A tyrosine on one of the target's helices sits at the heart of this site, touched by all three binding loops of the starting nanobody. The target is an HPt domain-containing protein from a viral metagenome, possibly just one domain of it. All structures here are predictions, and every effect on binding is computed from them rather than measured.

Target: MYSLNKYIFEEVCDNNMELYNDIMETIRCDYNEIIDKMAHELCIPEIRQLVHKLVGVILILEGKNYEIMYYLKLLLNIDKTATNLKHYQTYIKMITDYDKSFLGL

Starting nanobody: QVQLVESGGGLVQAGGSLRLSCAASGSIGKILEMGWYRQAPGKQREVVATSFKPGYTMYADSVKGRFTISRDNDKNTVDLQMNNLKPEDTADYYCRAEAGYEDGSLYDYWGQGTQVTVSS

Predicted complex (target, then binder):
Amino acid sequence: MYSLNKYIFEEVCDNNMELYNDIMETIRCDYNEIIDKMAHELCIPEIRQLVHKLVGVILILEGKNYEIMYYLKLLLNIDKTATNLKHYQTYIKMITDYDKSFLGL
Amino acid sequence: QVQLVESGGGLVQAGGSLRLSCAASGSIGKILEMGWYRQAPGKQREVVATSFKPGYTMYADSVKGRFTISRDNDKNTVDLQMNNLKPEDTADYYCRAEAGYEDGSLYDYWGQGTQVTVSS
């Protein structure tokens, strides 16, 4: 069961529920693929690629949220300190555990 | 304007304890990370301990088991209980907070620091 993404429904789909469901099904597939891949052990280039894709999904959904953006910032800087490398799985877990239902995810 | 105010530093003998406190004043947004960094003379500033959200804390390896961070989100404070202090813990200790705002912006705040000196 998914909450309605009001921005997509009203502004993108012009209140057309069939179009909304089609668009959101595609976005949810992309989102779930990203999240599933983040659950595996990753090298730095893979982390960067997945973070960029996730940012794209969040922005399409009008989902700019300071908390998600901060956690994504930590991952984007992952190769800049030994401390960040040591904790990348914690950062990923914070992102994947974050409740995104307000976006329709 | 937001200010982070540290307290609790001072001079202590090796094996002793100190408790640092930091309070955010002003209209700070939602605090996403709050914790402690330190800088010894001639060294780079390093993370000591930080708290992201309930259940997500990080400690420097050199302080694990000796230092405990605790955070009060209602008061916008973070404390660092420092036990079994060693001379190598001597440093300026700085409070840091990262806060988010309704417009999506993120701000990084630092306190002015409090000195901890651990004598042999």

Numbering runs sequentially along each chain, without an antibody scheme. That central tyrosine is target Y70, met by binder L32 and E33 in CDR1, F52 in CDR2, and E98 and L106 in CDR3. Every edit below is in the binder.

## Round 1: L32N/K53N/G104L

With L32N/K53N/G104L, predicted affinity is far lower than at the start. L32 lies against target Y66, E67 and Y70, while K53 and G104 only graze the target. A polar asparagine may suit those aromatic rings poorly, but the variant has no reliable pose to inspect.

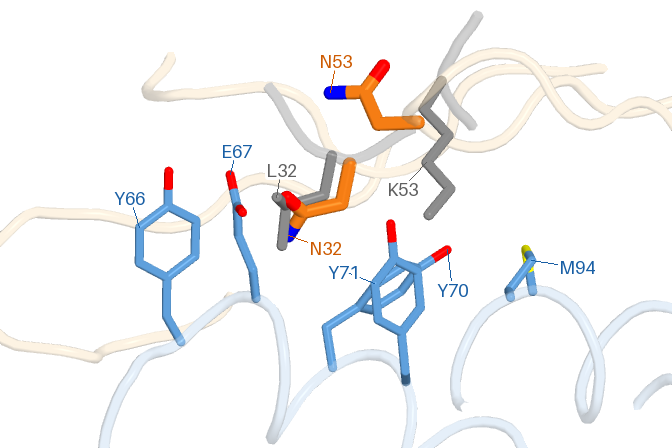
L32N and K53N near target Y66, E67, Y70 and Y71, with old side chains gray, new ones orange and target residues blue. In every panel, a dashed line is a polar contact in that particular model; the text counts only contacts that most of the models share.

## Round 2: E33I/F52Y/Y101K

E33I/F52Y/Y101K is predicted to impair binding severely, and its placement is uncertain. Isoleucine cannot keep E33's hydrogen bond to target Y70. Tyrosine also adds a hydroxyl where F52 meets the largely hydrophobic target residues Y70, L74, Y91 and M94. Either could be costly.

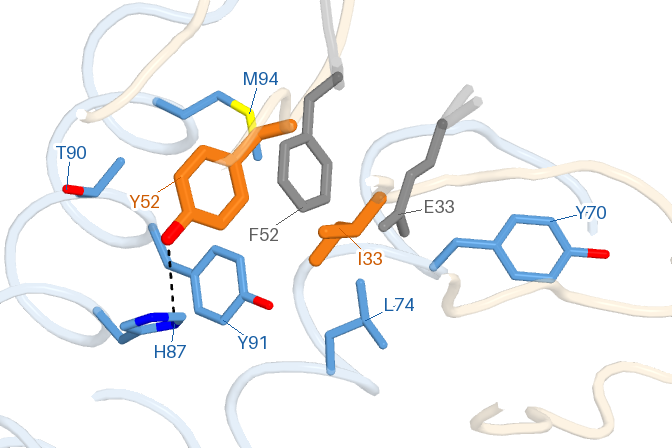
F52Y and E33I beside target Y70, L74, Y91 and M94.

## Round 3: L32Y/G100L/Y101W

L32Y/G100L/Y101W is a much poorer predicted binder. All three edits add bulk near target Y66, which L32 rests on and CDR3 residues G100 and Y101 only brush. Crowding is plausible, though no dependable pose confirms it.

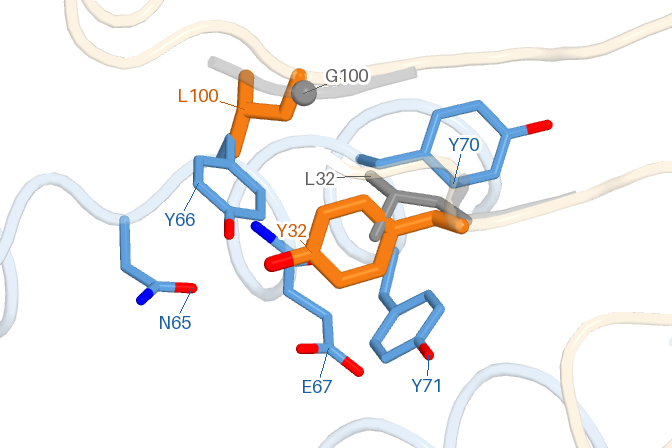
L32Y and G100L, overlaid on the earlier pose, near target Y66, E67 and Y70.

## Round 4: K30R/G100Y/Y101D

Predicted affinity decreases sharply with K30R/G100Y/Y101D, and no convincing complex forms. Arginine keeps the charge that CDR1's K30 uses to pair with target E67, so suspicion falls more on CDR3, which loses a flexible glycine and gains an acid.

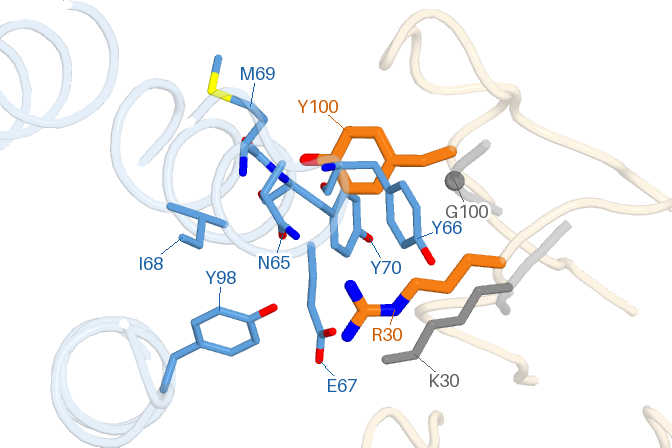
G100Y and K30R, overlaid on the earlier pose, near target Y66, E67 and Y70.

## Round 5: M58L/G104N/D108S

M58L/G104N/D108S is predicted to improve binding and becomes the best design so far. In CDR2, L58 keeps methionine's contacts with target H87 and Y91 and adds T90. In CDR3, N104 hydrogen-bonds to the backbone of target Y66, which glycine hardly reached. Position 108 makes no lasting contact either way. Branched packing and the new bond may both contribute.

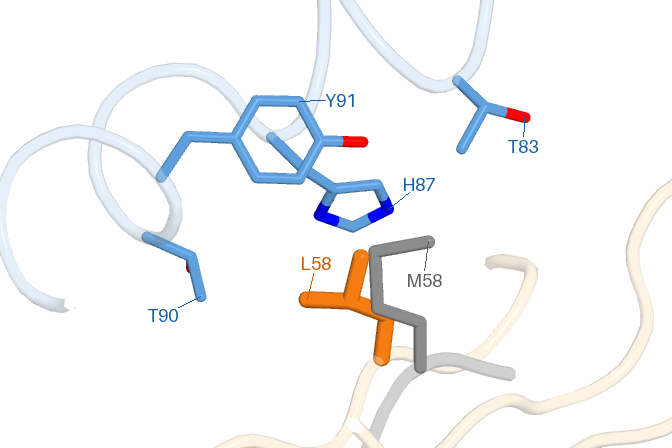
M58L beside target H87, T90 and Y91.

## Round 6: L32I/K53V/P54R

With L32I/K53V/P54R, predicted affinity is higher again, and these edits join the best design so far. I32 retains leucine's partners and adds target Y71, which binder F52 now also reaches. In CDR2, V53 gives up lysine's contact with target M94. R54, replacing a proline with no steady partner, lies against target Y98 and forms a salt bridge with E67, while binder K30 loses its own. Fuller packing and the relocated charge pair are likely contributors.

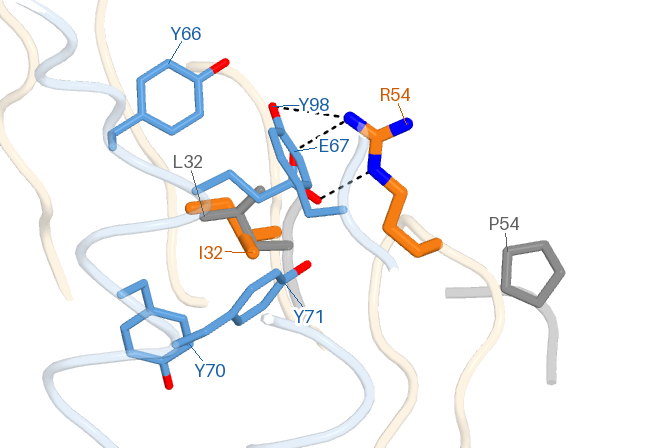
L32I and P54R among target Y66, E67, Y70, Y71 and Y98.

## Round 7: Y56H/G100M

Y56H/G100M is a poorer predicted binder than the best design so far. CDR2's Y56 spans target K93 and M94 and hydrogen-bonds to D97, whereas the shorter histidine keeps only M94. M100 gains target Y66 and E67, but binder I32 loses Y66 and Y71, and N104 loses its bond to the Y66 backbone. The methionine may be displacing useful neighbors.

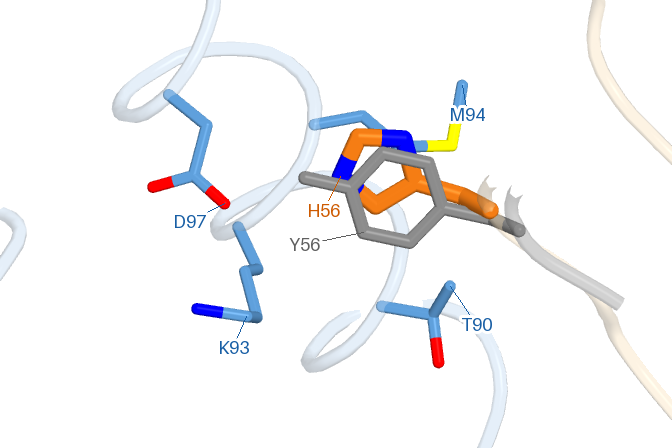
Y56H beside target K93, M94 and D97.

## Round 8: Y56R/Y101M/N104D

For Y56R/Y101M/N104D, predicted affinity decreases steeply. R56 forms a salt bridge with target D97, and D104 swaps backbone bonds at target K64 and Y66 for a salt bridge with K73. But the nanobody shifts: I32 leaves target Y66 and E67, and E33 loses its bond to Y70. New charge pairs apparently cannot make up for a disturbed center.

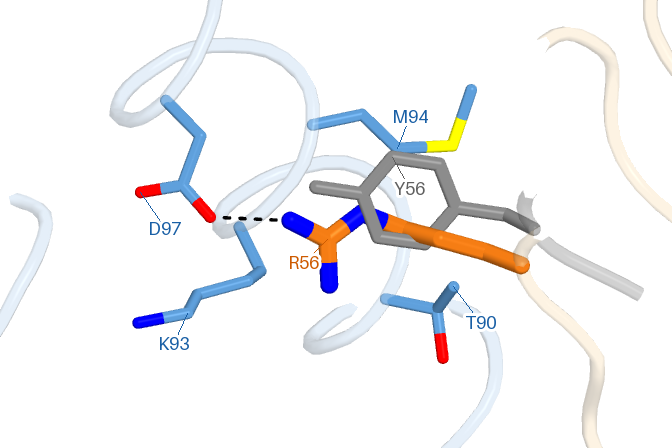
Y56R beside target K93, M94 and D97.

## Round 9: F52L/R54P/Y101F

F52L/R54P/Y101F is predicted to impair binding heavily, leaving no trustworthy pose. Leucine offers less surface than F52 to target Y71, L74, Y91 and M94, and proline cannot pair with target E67. Earlier designs tolerated P54, so that reversion is probably not the whole explanation.

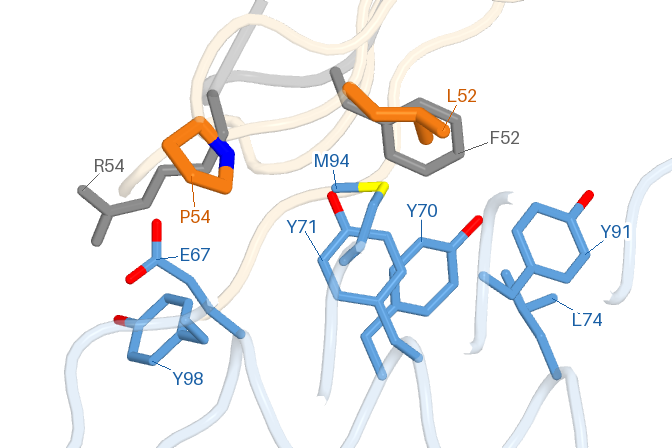
F52L and R54P near target E67, Y71, L74, Y91 and M94.

## Round 10: E33V/Y59D

Predicted affinity is much lower with E33V/Y59D. V33 still touches target Y70 but cannot hydrogen-bond to it, and binder R96 loses its bond to Y70 too. Position 59 only skims target H87 before and after. This suggests that Y70 needs polar partners as well as packing, although D59's added charge could also matter.

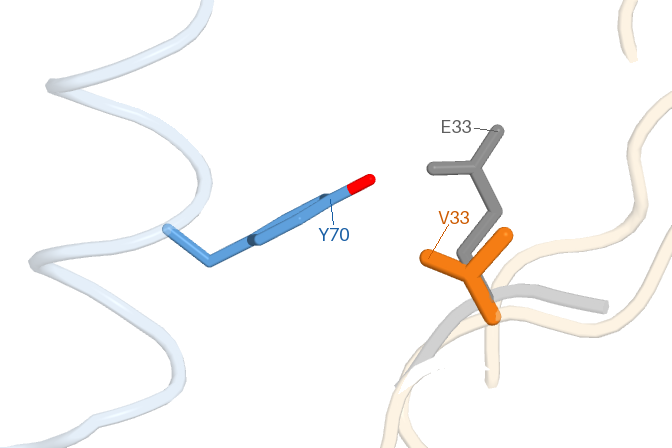
E33V beside target Y70.

## Round 11: E33Y/F52M

E33Y/F52M yields a far poorer predicted binder, with no credible docking. A bulky ring replaces the carboxylate bonded to target Y70, and a flexible chain replaces the ring against target Y71, L74, Y91 and M94. The two effects cannot be separated.

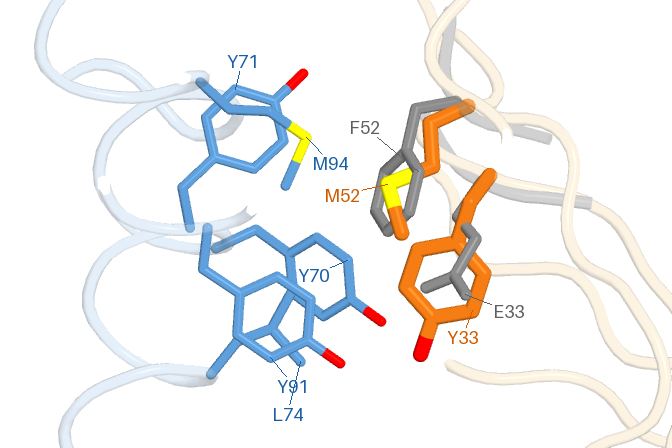
F52M and E33Y, overlaid on the earlier pose, near target Y70, Y71, L74 and M94.

## Round 12: Y56W/L58Y/Y101W

Under Y56W/L58Y/Y101W, predicted affinity decreases greatly. Y56 and L58 already lie against the target helix running from H87 to D97, so larger rings may not fit. The pose is too uncertain to tell.

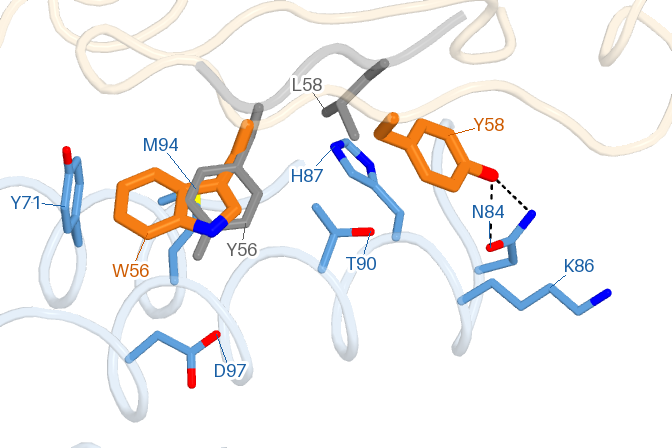
L58Y and Y56W near target H87, T90, M94 and D97.

## Round 13: K30V/E98Q

K30V/E98Q is a better predicted binder and takes over as the best design so far. V30 rests on target Y66 and Q98 on Y70, as their predecessors did, but without charges that no longer had salt-bridge partners. Shedding these may ease burial against the rings. Elsewhere, binder L58 gains target K86, N104 bonds to the G63 backbone, and framework D61 trades its K86 salt bridge for a hydrogen bond to N84. Binder Y56 loses its bond to D97.

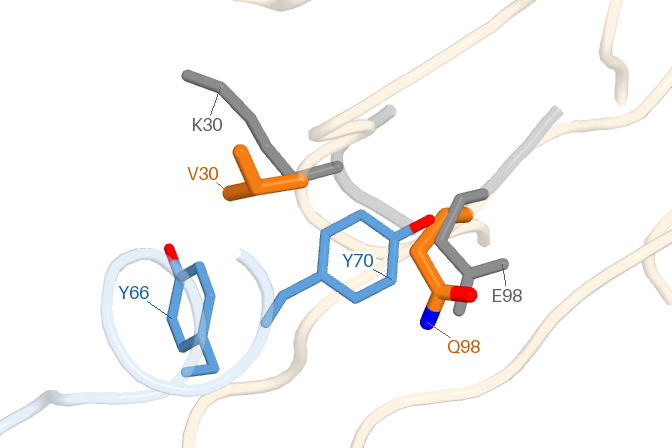
E98Q and K30V beside target Y66 and Y70.

## Round 14: F52L/S105R

F52L/S105R is predicted to impair binding badly, and the pose becomes unreliable. The ring facing target Y71, L74 and M94 is again removed, which fits a need for phenylalanine. However, a long, charged arginine in CDR3 near target Y66 could share the blame.

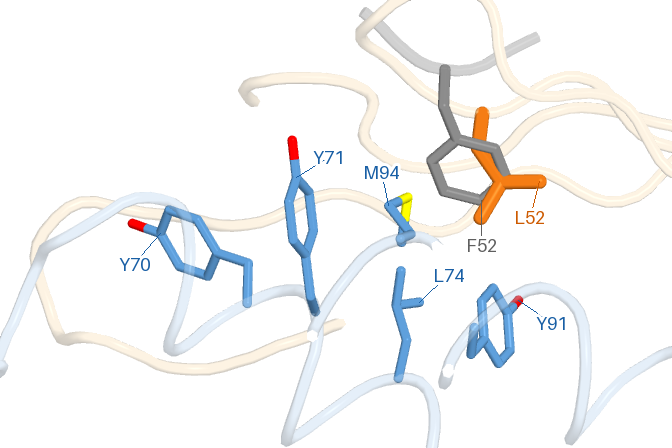
F52L beside target Y71, L74 and M94.

## Round 15: I32L/Y56V/N104D

With I32L/Y56V/N104D, predicted affinity is far lower. L32 loses target Y71, and V56 scarcely reaches T90, where tyrosine covered T90, K93 and M94. D104 keeps the backbone bond to target Y66 but loses those to G63 and N65, perhaps because aspartate lacks asparagine's hydrogen-donating amide. The interface thins in three places.

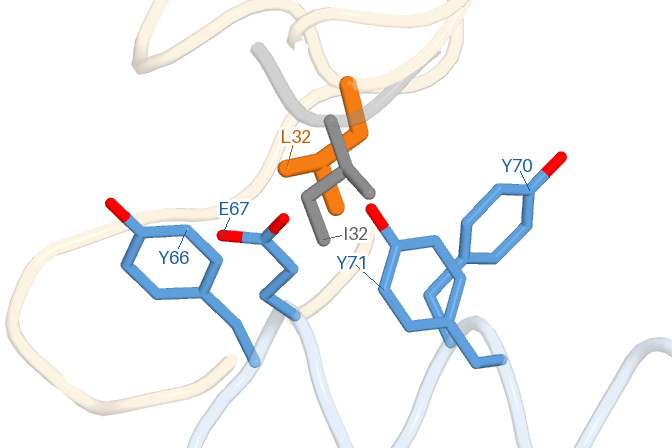
I32L beside target Y66, E67, Y70 and Y71.

## Round 16: R54V/Y56S/Q98F

R54V/Y56S/Q98F makes a much poorer predicted binder, without a settled pose. Valine cannot pair with target E67, serine is probably too short to cover K93 and M94, and phenylalanine may crowd Y70.

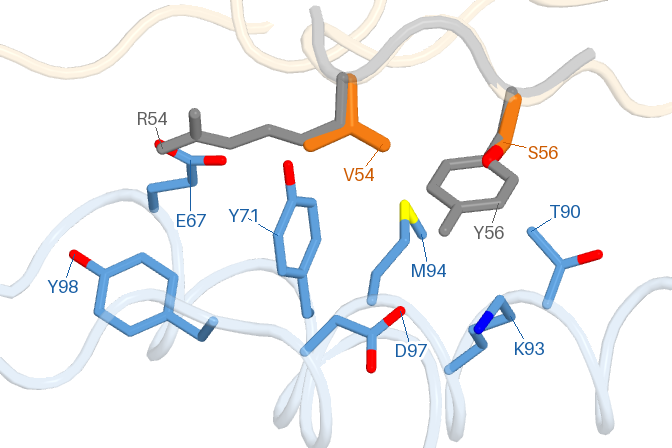
R54V and Y56S, overlaid on the earlier pose, near target E67, K93 and M94.

## Round 17: R96Y/Y101K

Predicted affinity decreases substantially with R96Y/Y101K. CDR3's R96 hydrogen-bonds to target Y70, while Y96 finds no steady partner. K101 makes a backbone hydrogen bond with Y70, but the nanobody moves, pulling V30 and I32 off target Y66 and bringing F52 onto H87 and T90. Arginine may help hold the original orientation.

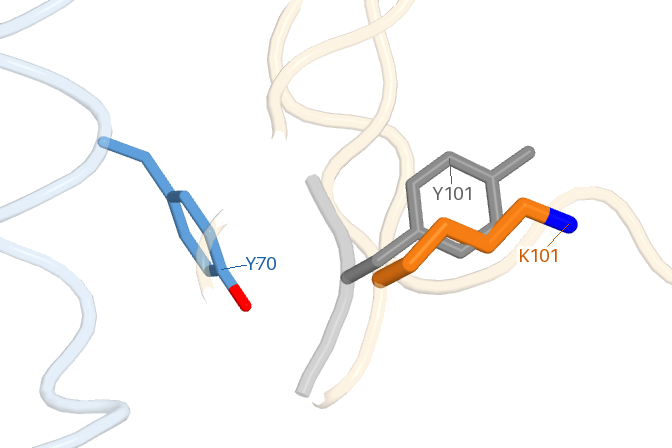
Y101K beside target Y70, with the old binder overlaid on the new pose.

## What the target wants

The best design overall comes from round 13 and carries K30V/L32I/K53V/P54R/M58L/E98Q/G104N/D108S. Its predicted affinity is far higher than at the start, and its modelled interface is confident.

Final nanobody: QVQLVESGGGLVQAGGSLRLSCAASGSIGVIIEMGWYRQAPGKQREVVATSFVRGYTLYADSVKGRFTISRDNDKNTVDLQMNNLKPEDTADYYCRAQAGYEDNSLYSYWGQGTQVTVSS

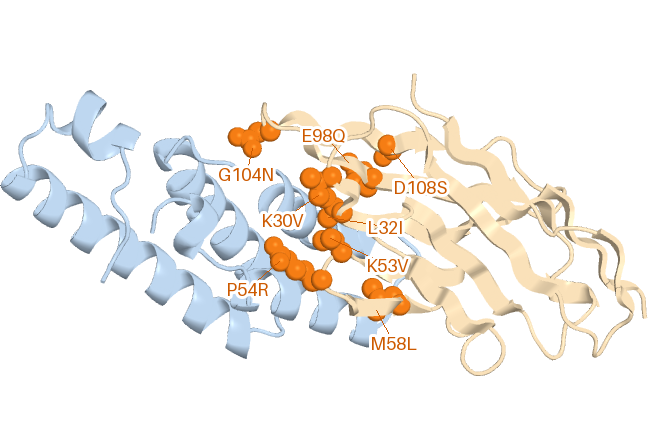
The final complex, with the target pale blue, the binder pale orange and side chains that differ from the start as orange spheres.

Because edits came in groups, individual preferences remain inferences. The predictions favor surrounding target Y70 with hydrogen bonds from binder E33 and R96 and packing from I32, Q98 and L106. Branched hydrophobic residues suit binder positions 30 and 32 beside target Y66, with isoleucine also reaching Y71.

In CDR2, they favor phenylalanine at 52 against target Y71, L74 and M94, tyrosine at 56 across T90, K93 and M94, and leucine at 58 along K86 to Y91. Y56's coverage seems more important than its bond to D97. At the edges, binder R54 pairs with target E67, E102 pairs with K64, and a neutral amide at 104 bonds to the backbone around G63 to Y66.

The predictions argue against replacing binder E33, F52 or Y56, enlarging G100, or adding charge pairs at the expense of the central contacts. Binder Y101 is also best left alone: every variant that changed it fared far worse, though always alongside other edits, and its slight contact does not explain why.